A tyrosine on a target helix, flanked by a glutamine and a nearby valine, offers an aromatic surface at this binding site. The target is an archease domain-containing protein from unclassified Elusimicrobiota, possibly a single domain of it, and the binder is a helical minibinder of 91 residues. All structures and outcomes here are computed, and none is measured in the laboratory.

Target sequence: MKKFTPIDHTADLGIEVYGKTLNKLFENSACGMFSLITDINKVKNSKTVKIKLDSPDTETLLITWLNELQYYYSVQKMLFNKFSVVIVSRMRACPNSGEAISLESEVSGEKIGRHRIFHDIKAATYHDLRITRTPDGYKTRIIFDV

Starting binder: DEDEDEELLELISFLKEIISILEPQLDLIDSDEAKWLKNQIKNFKKMYKRMKESEESGDDDDDERKRRRRNAIYSQAKQLLPLVMKVLENQ

Folding the sequences together gives this model.
Amino acid sequence: MKKFTPIDHTADLGIEVYGKTLNKLFENSACGMFSLITDINKVKNSKTVKIKLDSPDTETLLITWLNELQYYYSVQKMLFNKFSVVIVSRMRACPNSGEAISLESEVSGEKIGRHRIFHDIKAATYHDLRITRTPDGYKTRIIFDV
Amino acid sequence: DEDEDEELLELISFLKEIISILEPQLDLIDSDEAKWLKNQIKNFKKMYKRMKESEESGDDDDDERKRRRRNAIYSQAKQLLPLVMKVLENQ
Repeated sequence: MKKFTPIDHTADLGIEVYGKTLNKLFENSACGMFSLITDINKVKNSKTVKIKLDSPDTETLLITWLNELQYYYSVQKMLFNKFSVVIVSRMRACPNSGEAISLESEVSGEKIGRHRIFHDIKAATYHDLRITRTPDGYKTRIIFDV
Repeated sequence: DEDEDEELLELISFLKEIISILEPQLDLIDSDEAKWLKNQIKNFKKMYKRMKESEESGDDDDDERKRRRRNAIYSQAKQLLPLVMKVLENQ
């Protein structure tokens, strides 16, 4: 099962992402985003960042997490090539109690050095974002602002 | 809860208005964090505009999809405002 594939989009850059589980879908989404940014095979794993997030739904969680990673890329000058995600659904005591799903992640990489940057991605966007079930798991389309 | 849905739209509109008032102050800051935040606000404004256009056009055959869209926009606005304040305070 392929992890992700580029999509043909005339105005923006995008990928279609696949995963057997939501955890894998998220991991492959981040892998796809950083593969668009750089040659991910040339990124070392000397530093690890832990990220915890809560969200009302899965699509919001994905985009918030990807934009947190993009913050590290654009502001802290980090590139990542290894992604470990655990997503936990919370039982709601009340229908309007707020955050319903959470993410804990460990992402590894290094400070940008002599890496080649293919695309200076500025954000992951909500455009056309829908996580759908497939016979083999999940898929989504992610459109980036460059 | 229908009362909660209308309160949510009011909160989104209020947060969007506050962010729009504060955003020009970010233009005065030359930093990677301010640049990142302006891009996040740009994305938020696109999603807000699309939400408003979709709800005004009357294409609303799926109330659950509308609720999810509103929740996504509210979550983004709720994240952005504290970040704007933090960046402005560091000046």

Binder helices 2 and 3 form most of the starting interface. Each trial mutates the template, meaning the best design so far, and is compared with it.

## Trial 1: E33Q+N71K

Binder E33, on helix 2, grazes target Y71 and V75, while binder N71, on helix 3, lies at the edge of target D57. The pair is predicted to be very harmful and is dropped. The mutant has no reliable placement on the target. Both mutations shift the charge in the positive direction, but their effects cannot be separated.

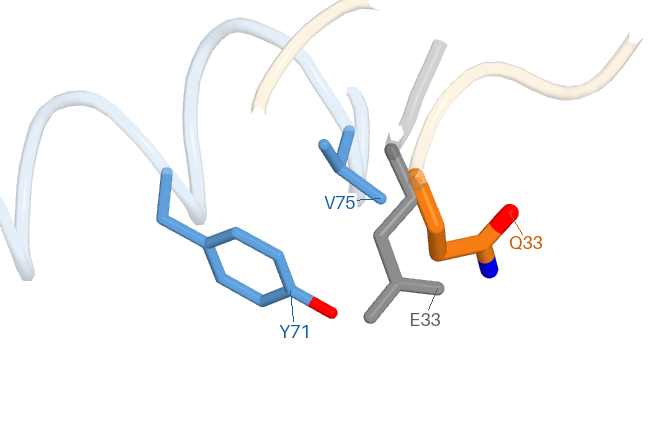
E33Q beside target Y71 and V75, with the old side chain gray, the new one orange and target residues blue. In every panel, a dashed line is a polar contact in that particular model; the text follows the consensus of the predictions, so the two can differ.

## Trial 2: K42E

Binder K42, on helix 2, forms a salt bridge with target D145. Reversing its charge is predicted to be harmless, with no gain, so the template stands. The glutamate finds no lasting partner, which suggests that this bridge contributes little.

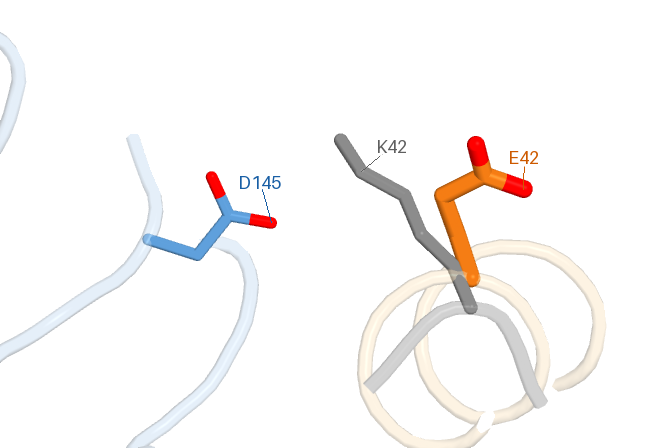
K42E beside target D145.

## Trial 3: E4D+Q76D

Binder E4, on helix 1, hydrogen-bonds to target N96, and Q76, on helix 3, brushes target Y126. The combination is computed to be unfavorable and is not kept. Neither aspartate holds a contact, plausibly because these shorter side chains cannot reach as far.

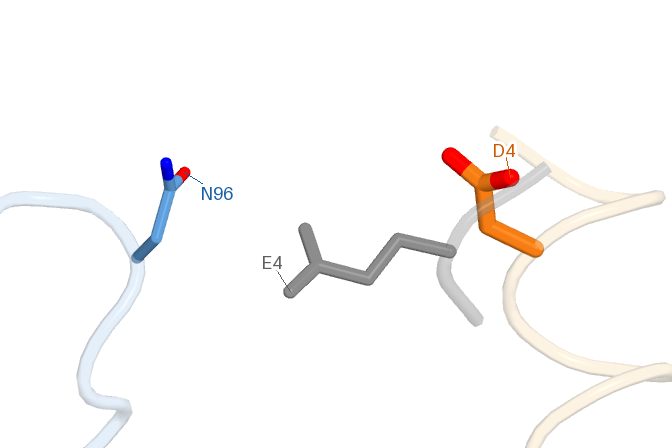
E4D beside target N96.

## Trial 4: R65K+R68Y

On binder helix 3, R65 sits near the like-charged target R130, and R68 lightly touches target D57. Together the mutations are predicted to be harmful, leaving the template unchanged. No dependable complex emerges. Lysine preserves the possible repulsion while tyrosine removes a positive charge near an acid, though neither is established as the cause.

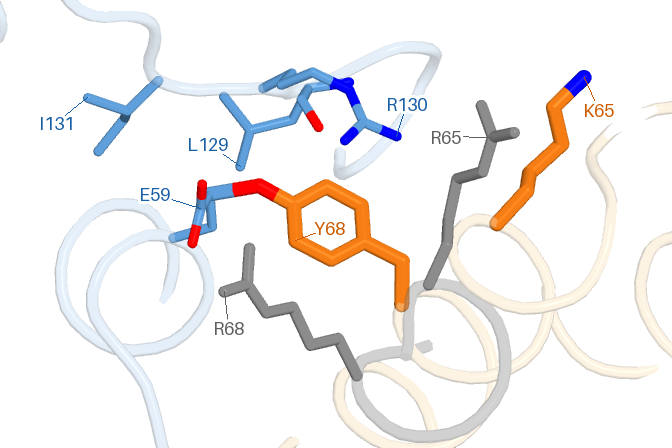
R68Y and R65K with target E59, L129, R130 and I131.

## Trial 5: Q40E+R50E

On binder helix 2, Q40 rests against target N67, and R50 both contacts and hydrogen-bonds to target H127. The computed effect is strongly unfavorable, and the pair is discarded. The binder's position becomes uncertain. Glutamate lacks the hydrogen-bond donors of both original residues, which could matter at either site.

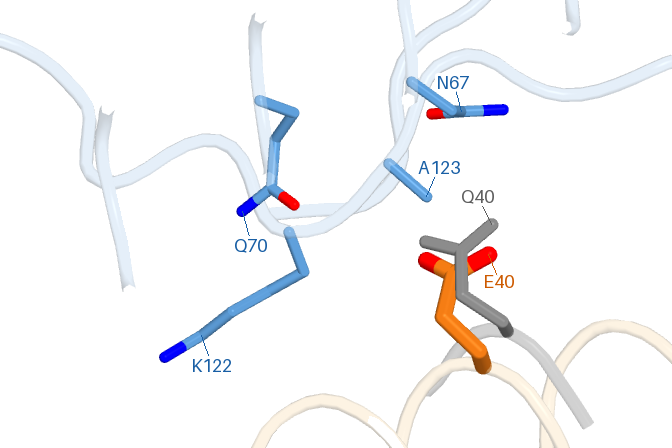
Q40E with target N67, Q70, K122 and A123.

## Trial 6: E4D+N71H

Binder E4 again starts from its hydrogen bond to target N96, and binder N71 from its marginal contact with target D57. This pairing is predicted to be harmful and is set aside. D4 loses the bond, while histidine only skims D57. The loss shared with trial 3 casts suspicion on E4D, although it is never tested alone.

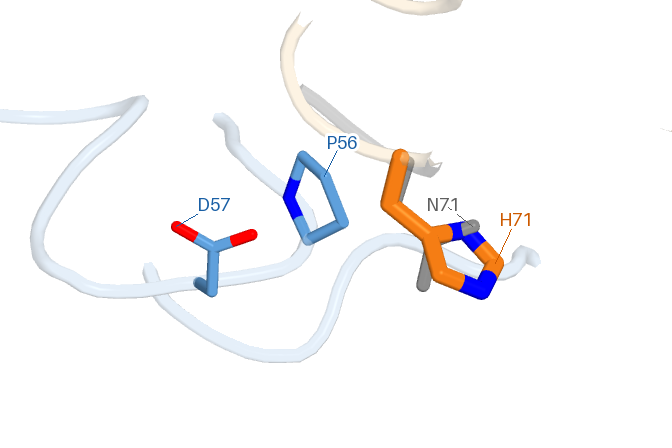
N71H beside target P56 and D57.

## Trial 7: N71D+K78R

Binder N71 borders target D57, and K78, also on helix 3, forms a salt bridge with target E99. The result is computed to be unfavorable, so the starting design remains the template. The mutant cannot be placed with confidence. An aspartate beside D57 may be repelled, but the bulkier arginine could also contribute.

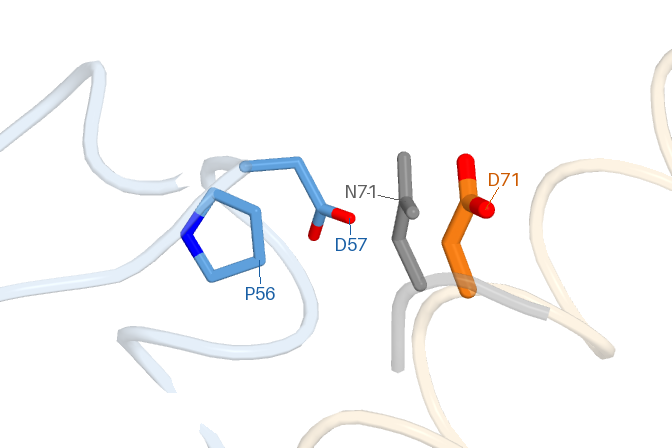
N71D beside target P56 and D57.

## Trial 8: E33K

Binder E33 has only glancing contact with target Y71 and V75. Lysine here is predicted to be harmful and is not adopted. The complex is again poorly defined. Together with trial 1, this suggests that the acid matters more than its sparse contacts imply.

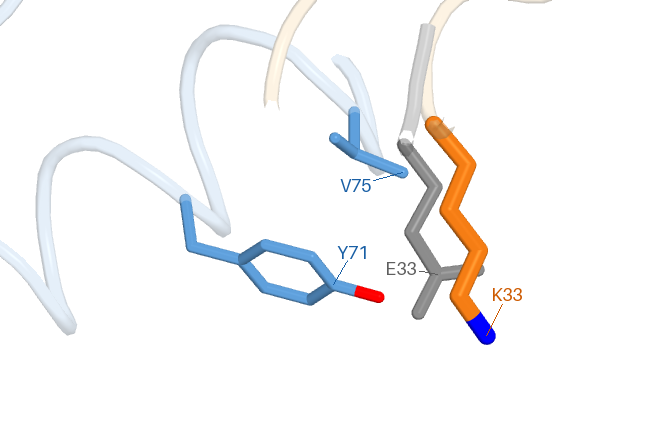
E33K beside target Y71 and V75.

## Trial 9: L83R

Binder L83, on helix 3, has no persistent contact with the target. Its replacement is predicted to be very helpful, and the mutant becomes the template. R83 forms a salt bridge with target E68 and lies against target Y71. The long, charged side chain probably anchors helix 3 to an acid that leucine cannot pair with.

The surrounding interface also shifts. Binder E33 gains a hydrogen bond to target Y71, binder N71 to target D57, and binder Q79 to the backbone of target T64. Meanwhile, binder D32 loses its packing on target V75, K42 its bridge to target D145, and R50 its bond to target H127.

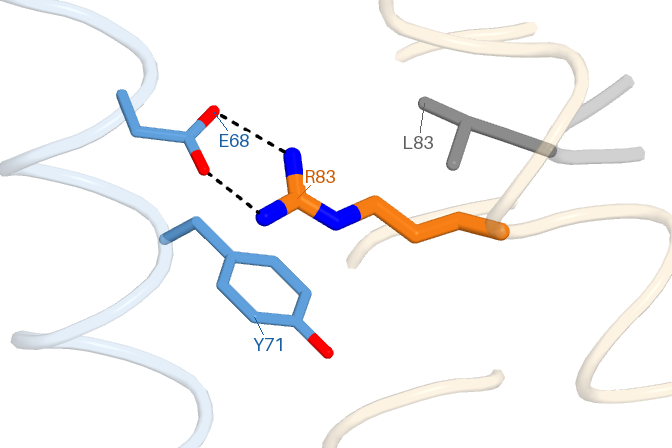
L83R with target E68 and Y71.

## Trial 10: R50D

In the new template, binder R50 no longer holds any target residue. Aspartate is predicted to be harmless, but offers no advantage and is not retained. It also stays clear of the target, which likely explains why a charge reversal is tolerated.

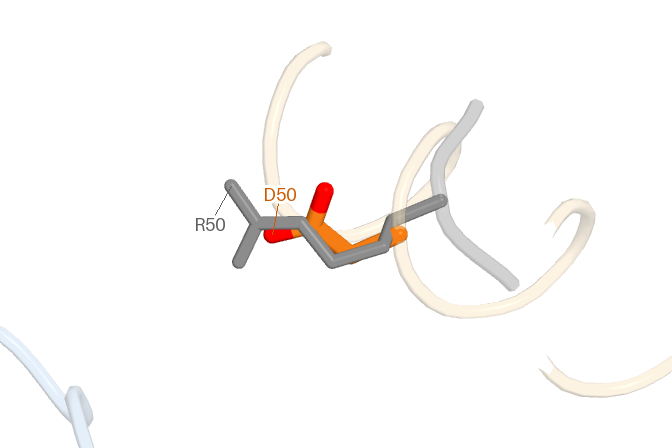
R50D, with no target residue near enough to be drawn.

## Trial 11: W36Q+N43K

On binder helix 2, W36 covers target Y71 and V75 and hydrogen-bonds to target Q70, while N43 grazes target A123 and D145. The pair is computed to be highly unfavorable and is rejected. Q36 hydrogen-bonds to target S74, K43 bridges to D145, and binder E33 gains contact with V75. However, the aromatic packing disappears, as do the salt bridge from binder D32 to target K77 and the bond from binder N39 to the target K122 backbone. The new polar contacts probably cannot replace a ring on this nonpolar patch, though N43K may share the blame.

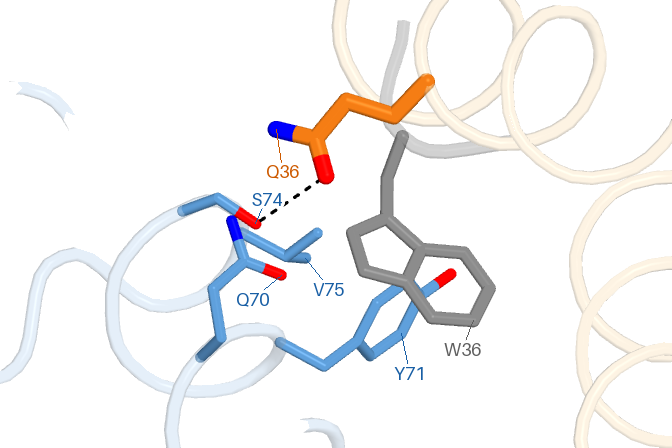
W36Q with target Q70, Y71, S74 and V75.

## Trial 12: R50D+Q79R

Binder R50 is out of contact, while Q79, on helix 3, hydrogen-bonds to target E68 and the target T64 backbone. The combination is predicted to be helpful, and both mutations enter the template. D50 remains free, and R79 lies against T64. Because R50D alone is neutral on the same template, Q79R is the likely source of the gain, perhaps by adding packing and positive charge near E68.

Binder D32 and K42 recover their contacts with target V75 and D145, and binder A72 meets target T60. Binder N71 loses its bond to target D57, and R83 leaves target Y71.

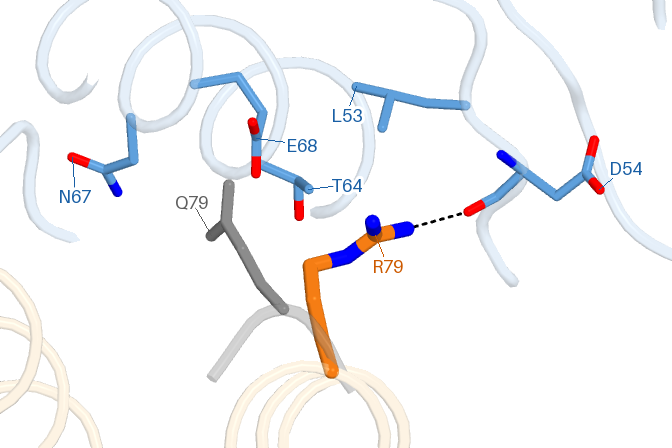
Q79R with target L53, D54, T64, N67 and E68.

## Trial 13: W36F+N71T

Binder W36 hydrogen-bonds to target Q70 and sits on target Y71 and V75, while binder N71 now rests on target P56. This pair is computed to be favorable and is carried forward. F36 packs against Q70, Y71 and V75, and threonine keeps the P56 contact. Binder Q40 gains a hydrogen bond to target N67, E33 reaches target V75, and N39 trades its backbone bond to target K122 for packing.

The tryptophan's hydrogen bond thus appears dispensable when an aromatic ring remains. The smaller ring may fit better, or threonine's methyl group may suit the proline, but neither mutation is isolated.

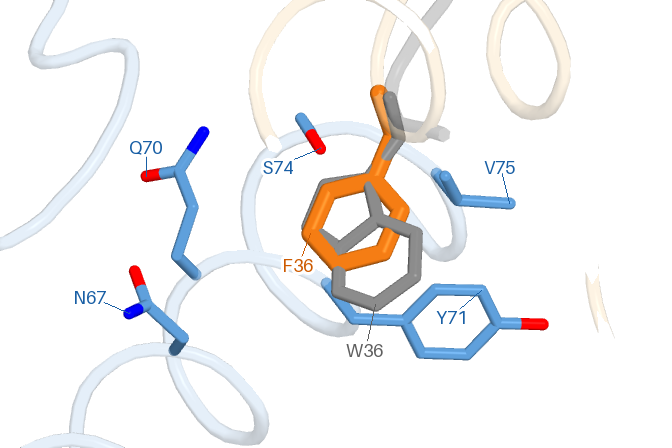
W36F with target N67, Q70, Y71, S74 and V75.

## Trial 14: M47N+S75A

Binder M47, on helix 2, lies against target Y126, and S75, on helix 3, against target P56. The predicted effect is harmless, with no improvement, so the template is unchanged. Both replacements keep those contacts, suggesting some freedom in side-chain type. Binder N43 loses its packing on target T125, A72 its packing on target T60, and Q76 its hydrogen bond to target T64, without an evident net cost.

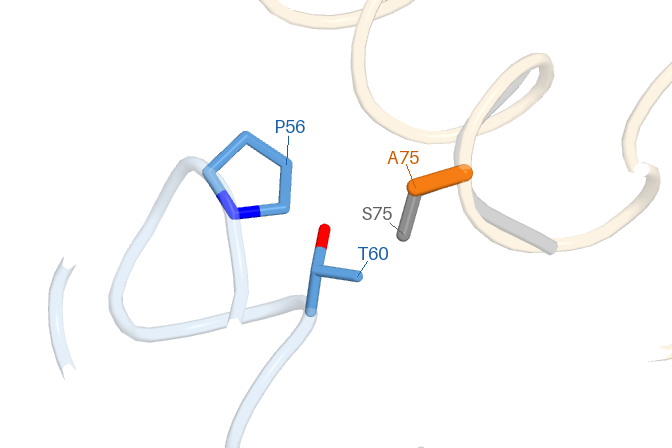
S75A with target P56 and T60.

## Trial 15: D32A

Binder D32, on helix 2, touches target V75 and forms a salt bridge with target K77. Alanine is computed to be neutral and is not taken forward. It keeps the V75 contact without the bridge, so this charge pair seems optional.

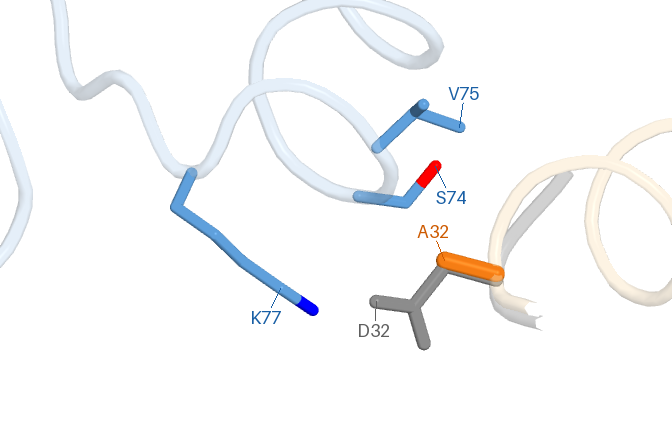
D32A with target S74, V75 and K77.

## Trial 16: R65E

Binder R65 still lies near the positive charge of target R130. The reversal is predicted to be harmless rather than helpful, and the template keeps arginine. E65 does form a salt bridge with R130, and the contacts do not explain why this brings no gain.

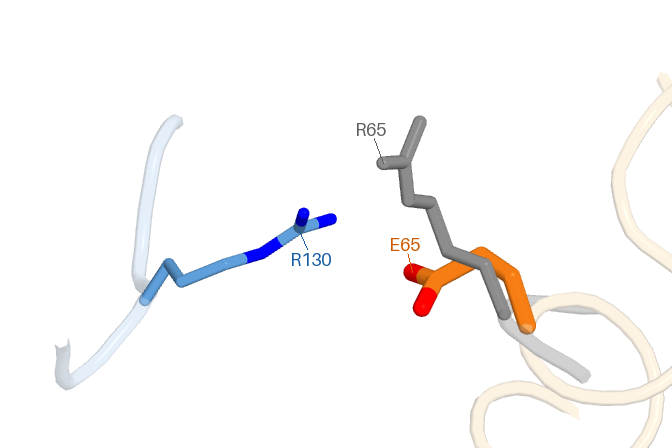
R65E beside target R130.

## Trial 17: D32E+R83Y

Binder D32 contacts target V75 and pairs with target K77, while R83 pairs with target E68. Changing both is computed to be unfavorable, and neither mutation is kept. E32 preserves its contacts and adds packing on K77. Y83 lies against target Y71 but gives up the E68 bridge, while binder E33 loses its packing on Y71 and A72 on target T60. Given trials 9 and 15, losing the arginine is the more probable cause.

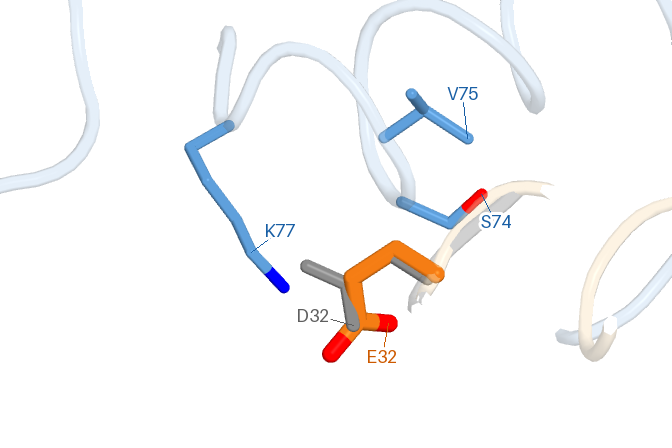
D32E with target S74, V75 and K77.

## Trial 18: K86N

Binder K86, on helix 3, makes no stable target contact. Asparagine is predicted to be harmless and does not displace the template. It is equally disengaged, consistent with a position outside the interface.

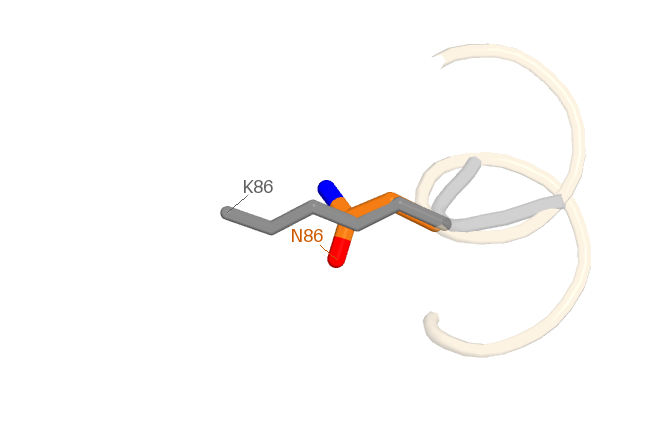
K86N, with no target residue within drawing range.

## Best design

The best design comes from trial 13 and carries W36F+R50D+N71T+Q79R+L83R. It is computed to be far more favorable than the start, with a confidently modelled interface.

Final binder: DEDEDEELLELISFLKEIISILEPQLDLIDSDEAKFLKNQIKNFKKMYKDMKESEESGDDDDDERKRRRRTAIYSQAKRLLPRVMKVLENQ

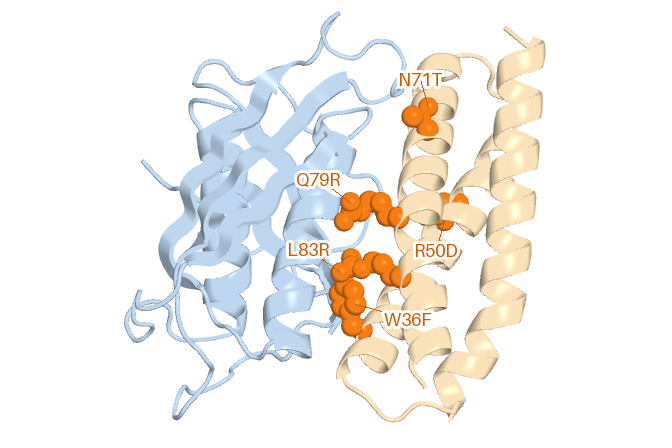
The final complex, with the target pale blue, the binder pale orange and side chains that differ from the start as orange spheres.

## What the target wants

The predictions most clearly favor long, positive side chains near target E68. Binder R83 gives the largest gain, and both it and R79 bridge to E68 in the final model. They also favor an aromatic ring at binder position 36, covering target Q70, Y71 and V75, with glutamate retained at position 33.

Polar binder residues support this core: Q40 hydrogen-bonds to target N67, N43 to the target A124 backbone, and Q76 to target T64 and Y126. Small side chains at binder positions 71, 72 and 75 fit against target P56 and T60. Salt bridges from binder positions 32, 42 and 65 appear optional, and positions 50 and 86 tolerate the changes tried once they are clear of the target.

The predictions argue against lysine at binder position 33. On the weaker evidence of paired mutations, they also discourage removing the ring at 36, replacing the arginine at 83, or placing charged residues at 71.